The starting design was an 87-residue helical minibinder that sat with its first two helices against a polyketide cyclase from Actinomycetes.

Target sequence: MAAIVSNIEIARPPDEVFAYVTDPSRFAEWQDDVVRAEAAGPPVVGSRFTTTRRIGGVERTMTQEVTESSPPRRWAVHGVDGPIRPNVTINVEPLDDGARSRVTFALDFEGHGLGAALVPMVRGMAAKGAPASYRNLKERLETKTS

Starting design: SEERRKFEKMGYESLKENALEVLNSLVENTDSEDEAVRKFRNRARMYLLLLRALGFSEKAVKKTRKMYEKTVEELKKRMREKAAAQQ

Computed backbone of the complex, before any changes:
Amino acid sequence: MAAIVSNIEIARPPDEVFAYVTDPSRFAEWQDDVVRAEAAGPPVVGSRFTTTRRIGGVERTMTQEVTESSPPRRWAVHGVDGPIRPNVTINVEPLDDGARSRVTFALDFEGHGLGAALVPMVRGMAAKGAPASYRNLKERLETKTS
Amino acid sequence: SEERRKFEKMGYESLKENALEVLNSLVENTDSEDEAVRKFRNRARMYLLLLRALGFSEKAVKKTRKMYEKTVEELKKRMREKAAAQQ
Repeated sequence: MAAIVSNIEIARPPDEVFAYVTDPSRFAEWQDDVVRAEAAGPPVVGSRFTTTRRIGGVERTMTQEVTESSPPRRWAVHGVDGPIRPNVTINVEPLDDGARSRVTFALDFEGHGLGAALVPMVRGMAAKGAPASYRNLKERLETKTS
Repeated sequence: SEERRKFEKMGYESLKENALEVLNSLVENTDSEDEAVRKFRNRARMYLLLLRALGFSEKAVKKTRKMYEKTVEELKKRMREKAAAQQ
């Protein structure tokens, strides 16, 4: 299946946007379904973090690993456990000579073993929920700069 | 809760669609009705275990099991039709 691709424009410089959107300790601030996230160190290649999300009325914890990090342009993570594992890519492009940013999220899911049969469910939930998170992200970054 | 009901409904529909895909594949790729039914039932059992591991309610698991039982009957029917058509 093709990745779920979304983009938004944020009236903030790429460095500021990248630092915020790639910090797992800040995920609960803008992603409605995140209960908590824990990371031992900075989000560099090879580092891992956990997210606990309330999905379907149940808290579910997942471990993800950073696979790419090229500040302030590109960050990628993939899930390393469970039957359904996300692949997330975040690209940040400068607009207006770096005064603003375009952020592109690419989200995909891989099924492992029997988890493959539930990938359509997880994709559907993500597609429905992601716009609210992206809107929260934009509002939060644009409001905090005054 | 409504959030749980929506989640479980989406999971059910995803597994129902997958069950039809598995059925079609078994009809095409398996010559023995007994083998096709055994393979389907083994996979169905594993999916029911997956639902429990993912925290689906027992009501949702029972509904899914009933759907698999109906699919097995359809699989048997399709295998018998295939065998008759090959004679």

On binder helix 1, Phe7 and Met10 covered the target's Met121 and Met125, while Ser14, Leu15 and Asn18 gathered around its Ala117. On helix 2, Met46, Tyr47 and Leu50 lay against target Leu114, and the backbone of Leu54 hydrogen-bonded to target Arg60. All structures and effects on binding described here came from computation, not from experiment.

Round 1 made the substitution Glu74Lys, and predicted binding was essentially unchanged. Neither residue at this helix 3 position kept up a contact with the target, which probably explains why reversing the charge mattered so little. The starting sequence remained the working design.

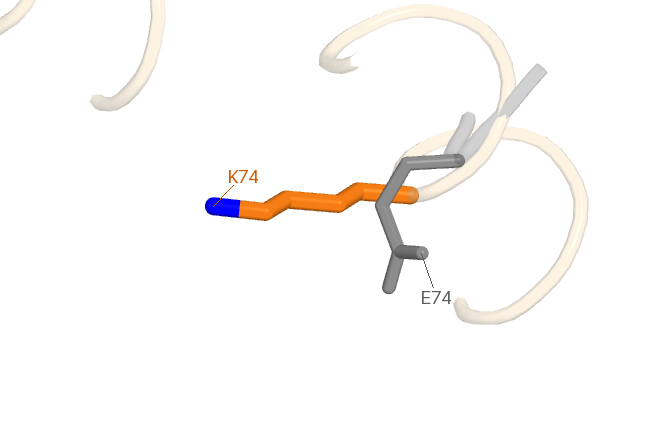
Glu74Lys is shown with the old side chain gray and the new one orange; target residues, blue in other close-ups, are too distant to appear. In every panel, a dashed line is a polar contact in that particular model; the text goes by what most predictions agree on, which may be fewer bonds.

Round 2 combined Arg4Ser/Phe7Asp/Gly55Leu, and predicted binding was far weaker. The variant could not be placed reliably on the target. Binder Arg4 and Gly55 had been peripheral, whereas Phe7 had touched target Ile55, Gly56, Arg60, Met121 and Met125. A carboxylate on that largely nonpolar patch was a plausible cause, though it was not tested alone.

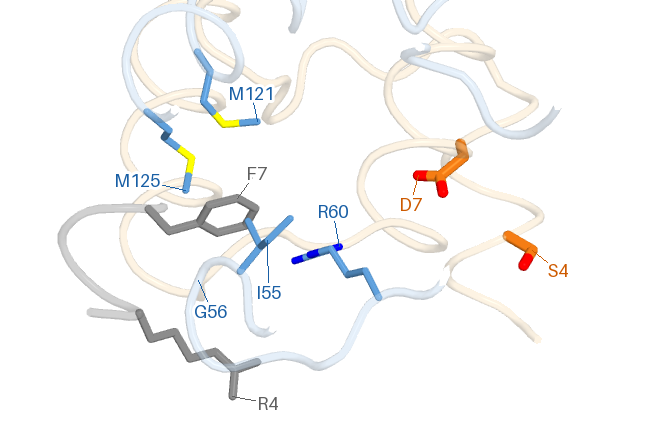
Phe7Asp and Arg4Ser are overlaid on the earlier pose beside target Ile55, Gly56, Arg60, Met121 and Met125.

In round 3, Met46Gln/Leu51Val/Leu54Asp sent computed binding sharply down and left no dependable pose. Binder Met46 had rested on target Leu114, Leu51 had grazed target Leu118, and Leu54 had bonded to target Arg60. Making helix 2 more polar may have hurt, but the three effects could not be separated.

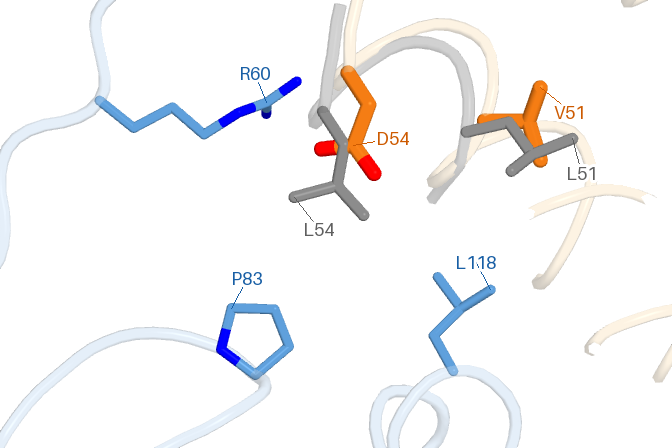
Leu54Asp and Leu51Val are overlaid on the earlier pose near target Arg60, Pro83 and Leu118.

Round 4 tried Ser14Met, which lowered predicted affinity. The serine had hydrogen-bonded to the backbone of target Ala117, and with methionine the binder's placement became uncertain. A longer side chain without a hydroxyl may have suited this close approach poorly.

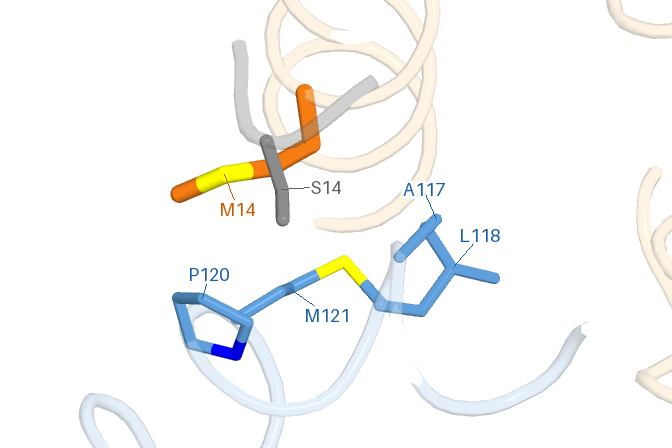
Ser14Met is shown with target Ala117, Leu118, Pro120 and Met121.

With Ser14Leu in round 5, predicted binding was reduced. Again no clear pose emerged. Like methionine, leucine could not replace the serine's side-chain hydrogen bond, suggesting that nonpolar bulk was a poor exchange for it.

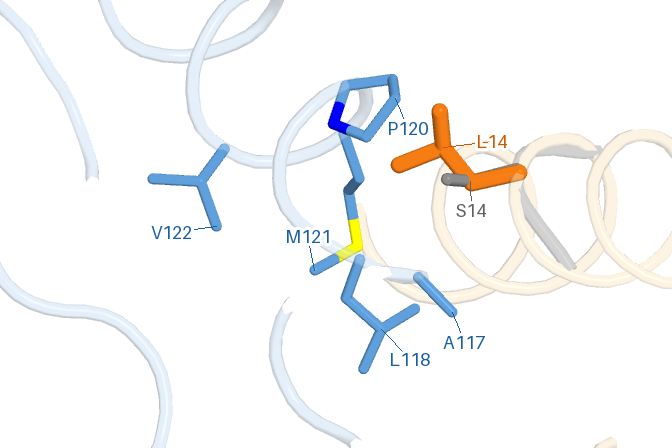
Ser14Leu is overlaid on the earlier pose among target Ala117, Leu118, Pro120, Met121 and Val122.

Round 6 introduced Leu15Val, and predicted binding was weaker. The leucine had reached from helix 1 to target Ala117 and Leu118, while the variant had no well-defined placement. Valine, one carbon smaller and less favorable in helices, may have fallen short of that surface.

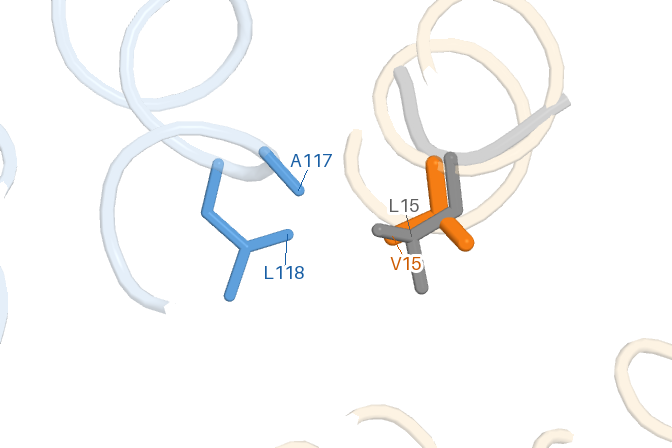
Leu15Val is shown opposite target Ala117 and Leu118.

Leu54Gly, in round 7, left predicted binding about the same. Glycine kept the hydrogen bond to target Arg60, which used the binder's backbone, so the leucine side chain apparently added little at this stage. The working design was still the starting sequence.

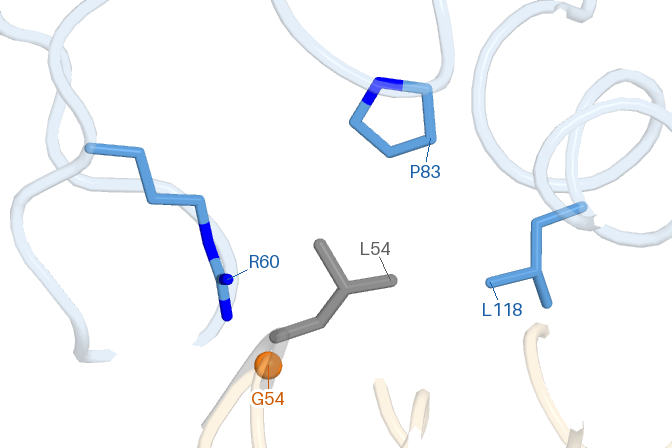
Leu54Gly is shown with target Arg60, Pro83 and Leu118.

Round 8 made Tyr47Val, and predicted affinity was higher. The tyrosine on helix 2 had touched target Leu114 and Ala117; valine kept only Leu114. Elsewhere, binder Ser14 gained packing against target Pro120 and Met121 and a hydrogen bond to the Met121 backbone, while binder Leu50 lost target Leu118. Removing the large ring may have let helix 1 settle more closely. Val47 entered the working design.

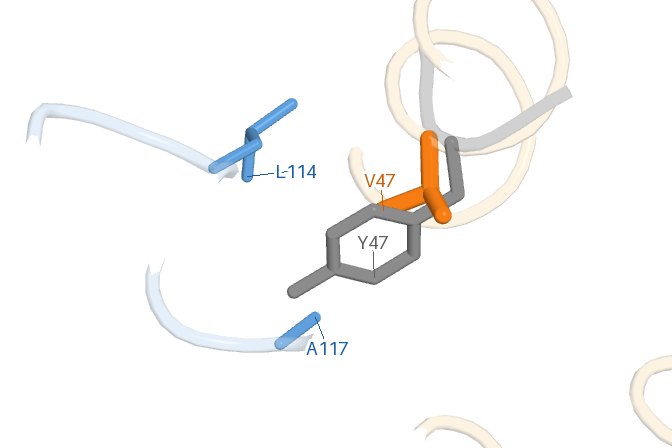
Tyr47Val is shown against target Leu114 and Ala117.

In round 9, Leu54Phe reduced predicted binding. The residue kept its backbone bond to target Arg60 and added packing on the target's Arg60, Pro83, Ile84, Leu118 and Met121. Binder Leu50 and Phe56 also gained contacts, but on helix 1, Glu3 parted from target Gly57 and Ser14 lost its bond to target Ala117. In this background, those losses seemingly outweighed the extra packing.

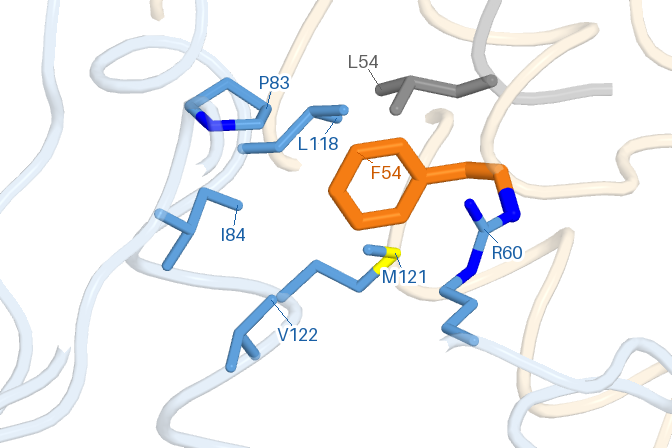
Leu54Phe is shown among target Arg60, Pro83, Ile84, Leu118 and Met121.

Round 10 tested Met46Leu/Leu54Arg/Phe56Val, and predicted affinity was much lower, with no trustworthy pose. The original residues had met target Leu114, Arg60 and, lightly, Met121, respectively. An arginine beside target Arg60 could have been repelled, although the other substitutions may have contributed.

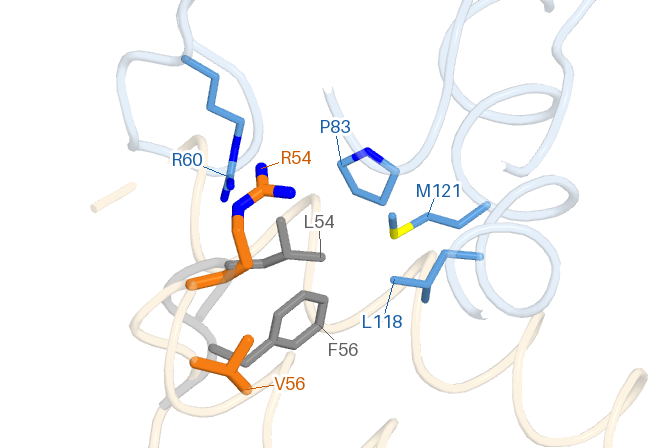
Leu54Arg and Phe56Val are overlaid on the earlier pose near target Arg60, Pro83, Leu118 and Met121.

Ser14Glu followed in round 11, and computed binding went down steeply. The serine had been bonding to the backbones of target Ala117 and Met121, and the variant could not be positioned with confidence. A charged glutamate cannot donate a side-chain hydrogen bond, and it probably fitted badly in this arrangement of the helices.

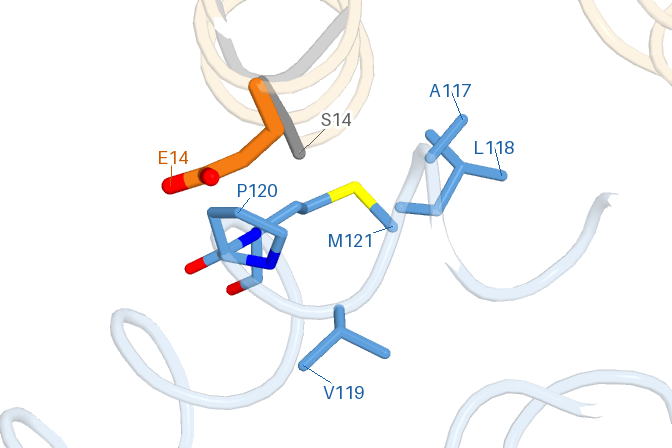
Ser14Glu is overlaid on the earlier pose beside target Ala117 through Met121.

Round 12 made Leu50Gly, and predicted binding was far stronger. The leucine on helix 2 had leaned on target Leu114; glycine only brushed Leu114 and Leu118, and the binder shifted. Its Leu15 reached target Met121, Val47 reached target Ala117, and Glu17 formed a salt bridge with target Lys128. In exchange, binder Glu3, Phe7 and Met10 lost interactions with target Gly57, Met121 and Gly124, respectively. Glycine usually destabilizes helices, so the benefit likely came from making room for the new pose. Gly50 was carried forward.

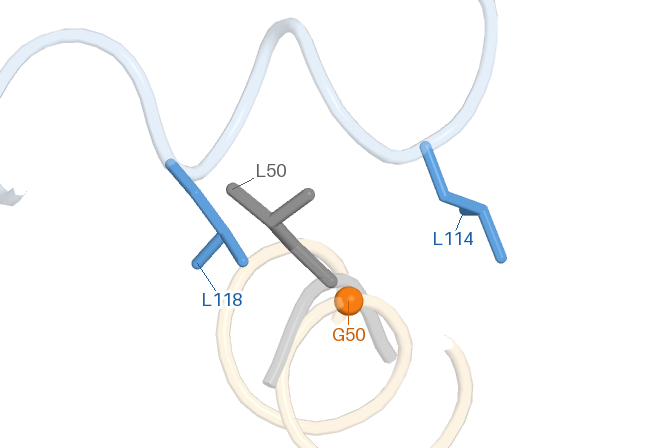
Leu50Gly is shown by target Leu114 and Leu118, with the old binder overlaid on the new pose.

With Phe7Lys/Leu51Glu/Phe56Asn in round 13, predicted binding was greatly reduced and no reliable pose remained. Binder Phe7 had covered target Ile55, Gly56 and Met125, Leu51 had met target Leu118, and Phe56 had met target Met121. Making all three charged or polar presumably removed too much hydrophobic packing.

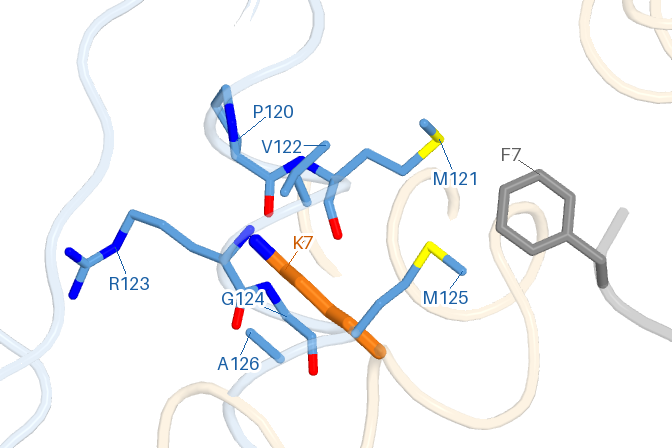
Phe7Lys is overlaid on the earlier pose with target Pro120 through Ala126.

Round 14 tried Gly11Ala, and computed binding went up. Glycine had scarcely reached target Met121 and Met125, whereas alanine packed against both. The methyl group probably filled a small gap and may also have steadied helix 1. Ala11 joined the working design.

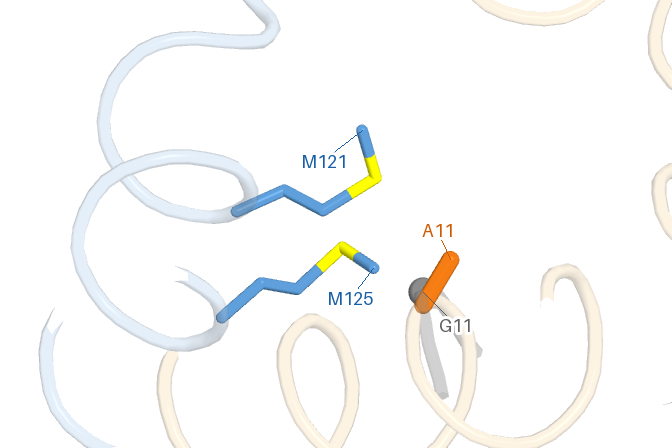
Gly11Ala is shown facing target Met121 and Met125.

In round 15, Glu3Thr gave lower predicted affinity. Near the start of helix 1, the glutamate had formed a salt bridge with target Arg54 and touched target Gly57. Threonine made no lasting contact, likely because it lacked both the reach and the charge.

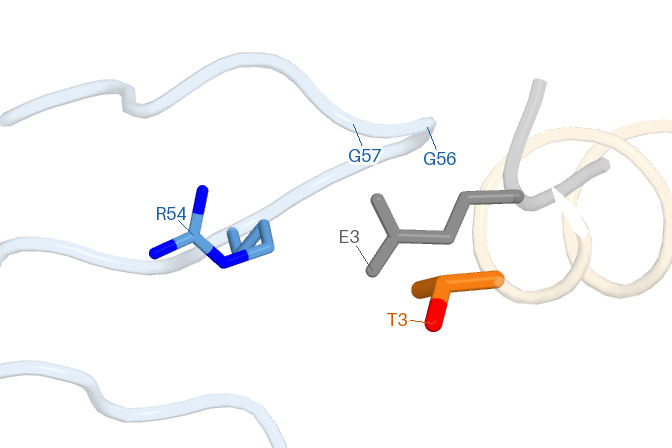
Glu3Thr is shown near target Arg54, Gly56 and Gly57.

Round 16 introduced Ser14Phe, and predicted binding was weaker. The ring kept the serine's packing on target Met121 and Gly124 and extended it to Met125 and Lys128. However, the hydrogen bond to the Met121 backbone disappeared, as did the salt bridge from binder Glu17 to target Lys128. The added packing apparently did not repay those polar losses.

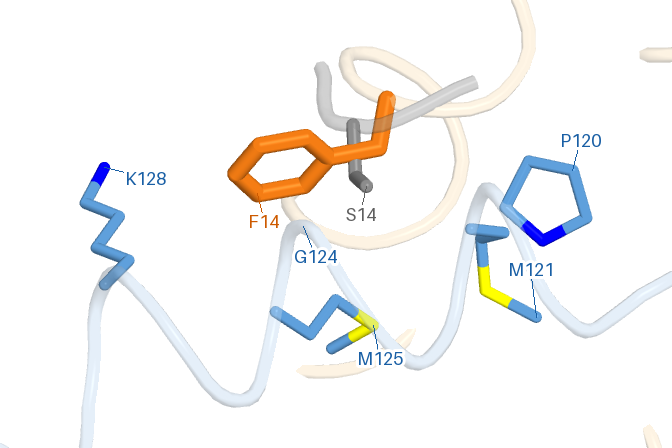
Ser14Phe is shown with target Pro120, Met121, Gly124, Met125 and Lys128.

Round 17 combined Met10Lys/Ser14Glu/Leu54Phe; predicted binding improved, and all three were kept. Binder Lys10 only skimmed target Met125, where methionine had packed. Glu14 gave up the serine's hydrogen bond but lay along target Met121, Gly124 and Met125 and formed a salt bridge with Lys128. Phe54 retained the contact with target Leu118 and added target Pro83 and a backbone bond to target Arg60. Ser14Glu and Leu54Phe had each reduced predicted binding earlier, so the intervening Gly50 and Ala11, or the combination itself, may have changed how they fitted. No single substitution could be credited.

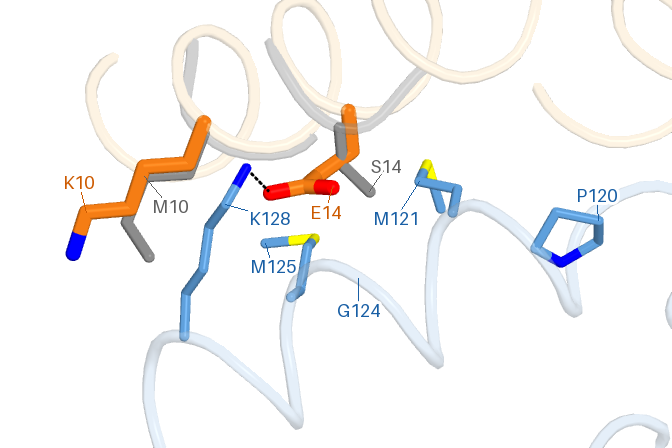
Ser14Glu and Met10Lys are shown with target Pro120, Met121, Gly124, Met125 and Lys128.

The best design overall carried Met10Lys/Gly11Ala/Ser14Glu/Tyr47Val/Leu50Gly/Leu54Phe. Its interface was modelled with confidence, and its predicted affinity was far higher than that of the start.

Final design: SEERRKFEKKAYEELKENALEVLNSLVENTDSEDEAVRKFRNRARMVLLGLRAFGFSEKAVKKTRKMYEKTVEELKKRMREKAAAQQ

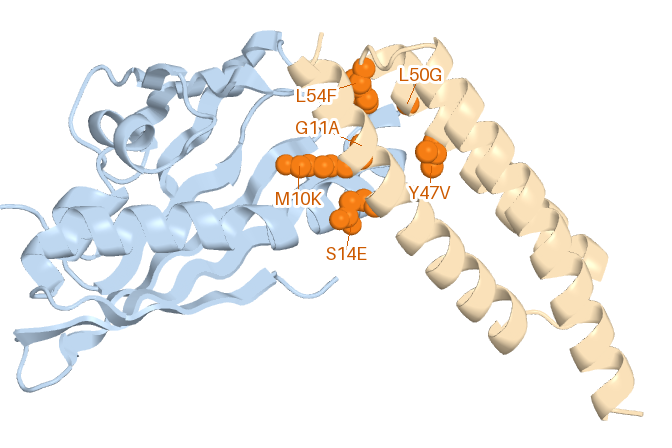
The final complex is shown with the target pale blue, the binder pale orange and side chains that differ from the start as orange spheres.

The predictions favored a nonpolar binder face over the target's helical surface from Leu114 to Met125. Binder Phe7, Ala11, Leu15 and Phe56 covered the two target methionines, while Val47, Leu49 and Leu51 met target Ala117, Leu114 and Leu118. Acidic binder residues flanked this core, with Glu3 paired to target Arg54 and Glu14 and Glu17 to target Lys128. Binder position 54 held target Arg60 through its backbone.

Fit appeared to matter more than bulk: the predictions preferred valine to tyrosine at binder position 47, glycine to leucine at 50, and alanine to glycine at 11. They disfavored shortening Leu15, replacing Glu3 with threonine, placing large nonpolar residues at 14, and combinations that put charge at 7, 51 or 54. Glu14 and Phe54 were favored only together with Lys10, in a binder that already had Gly50 and Ala11.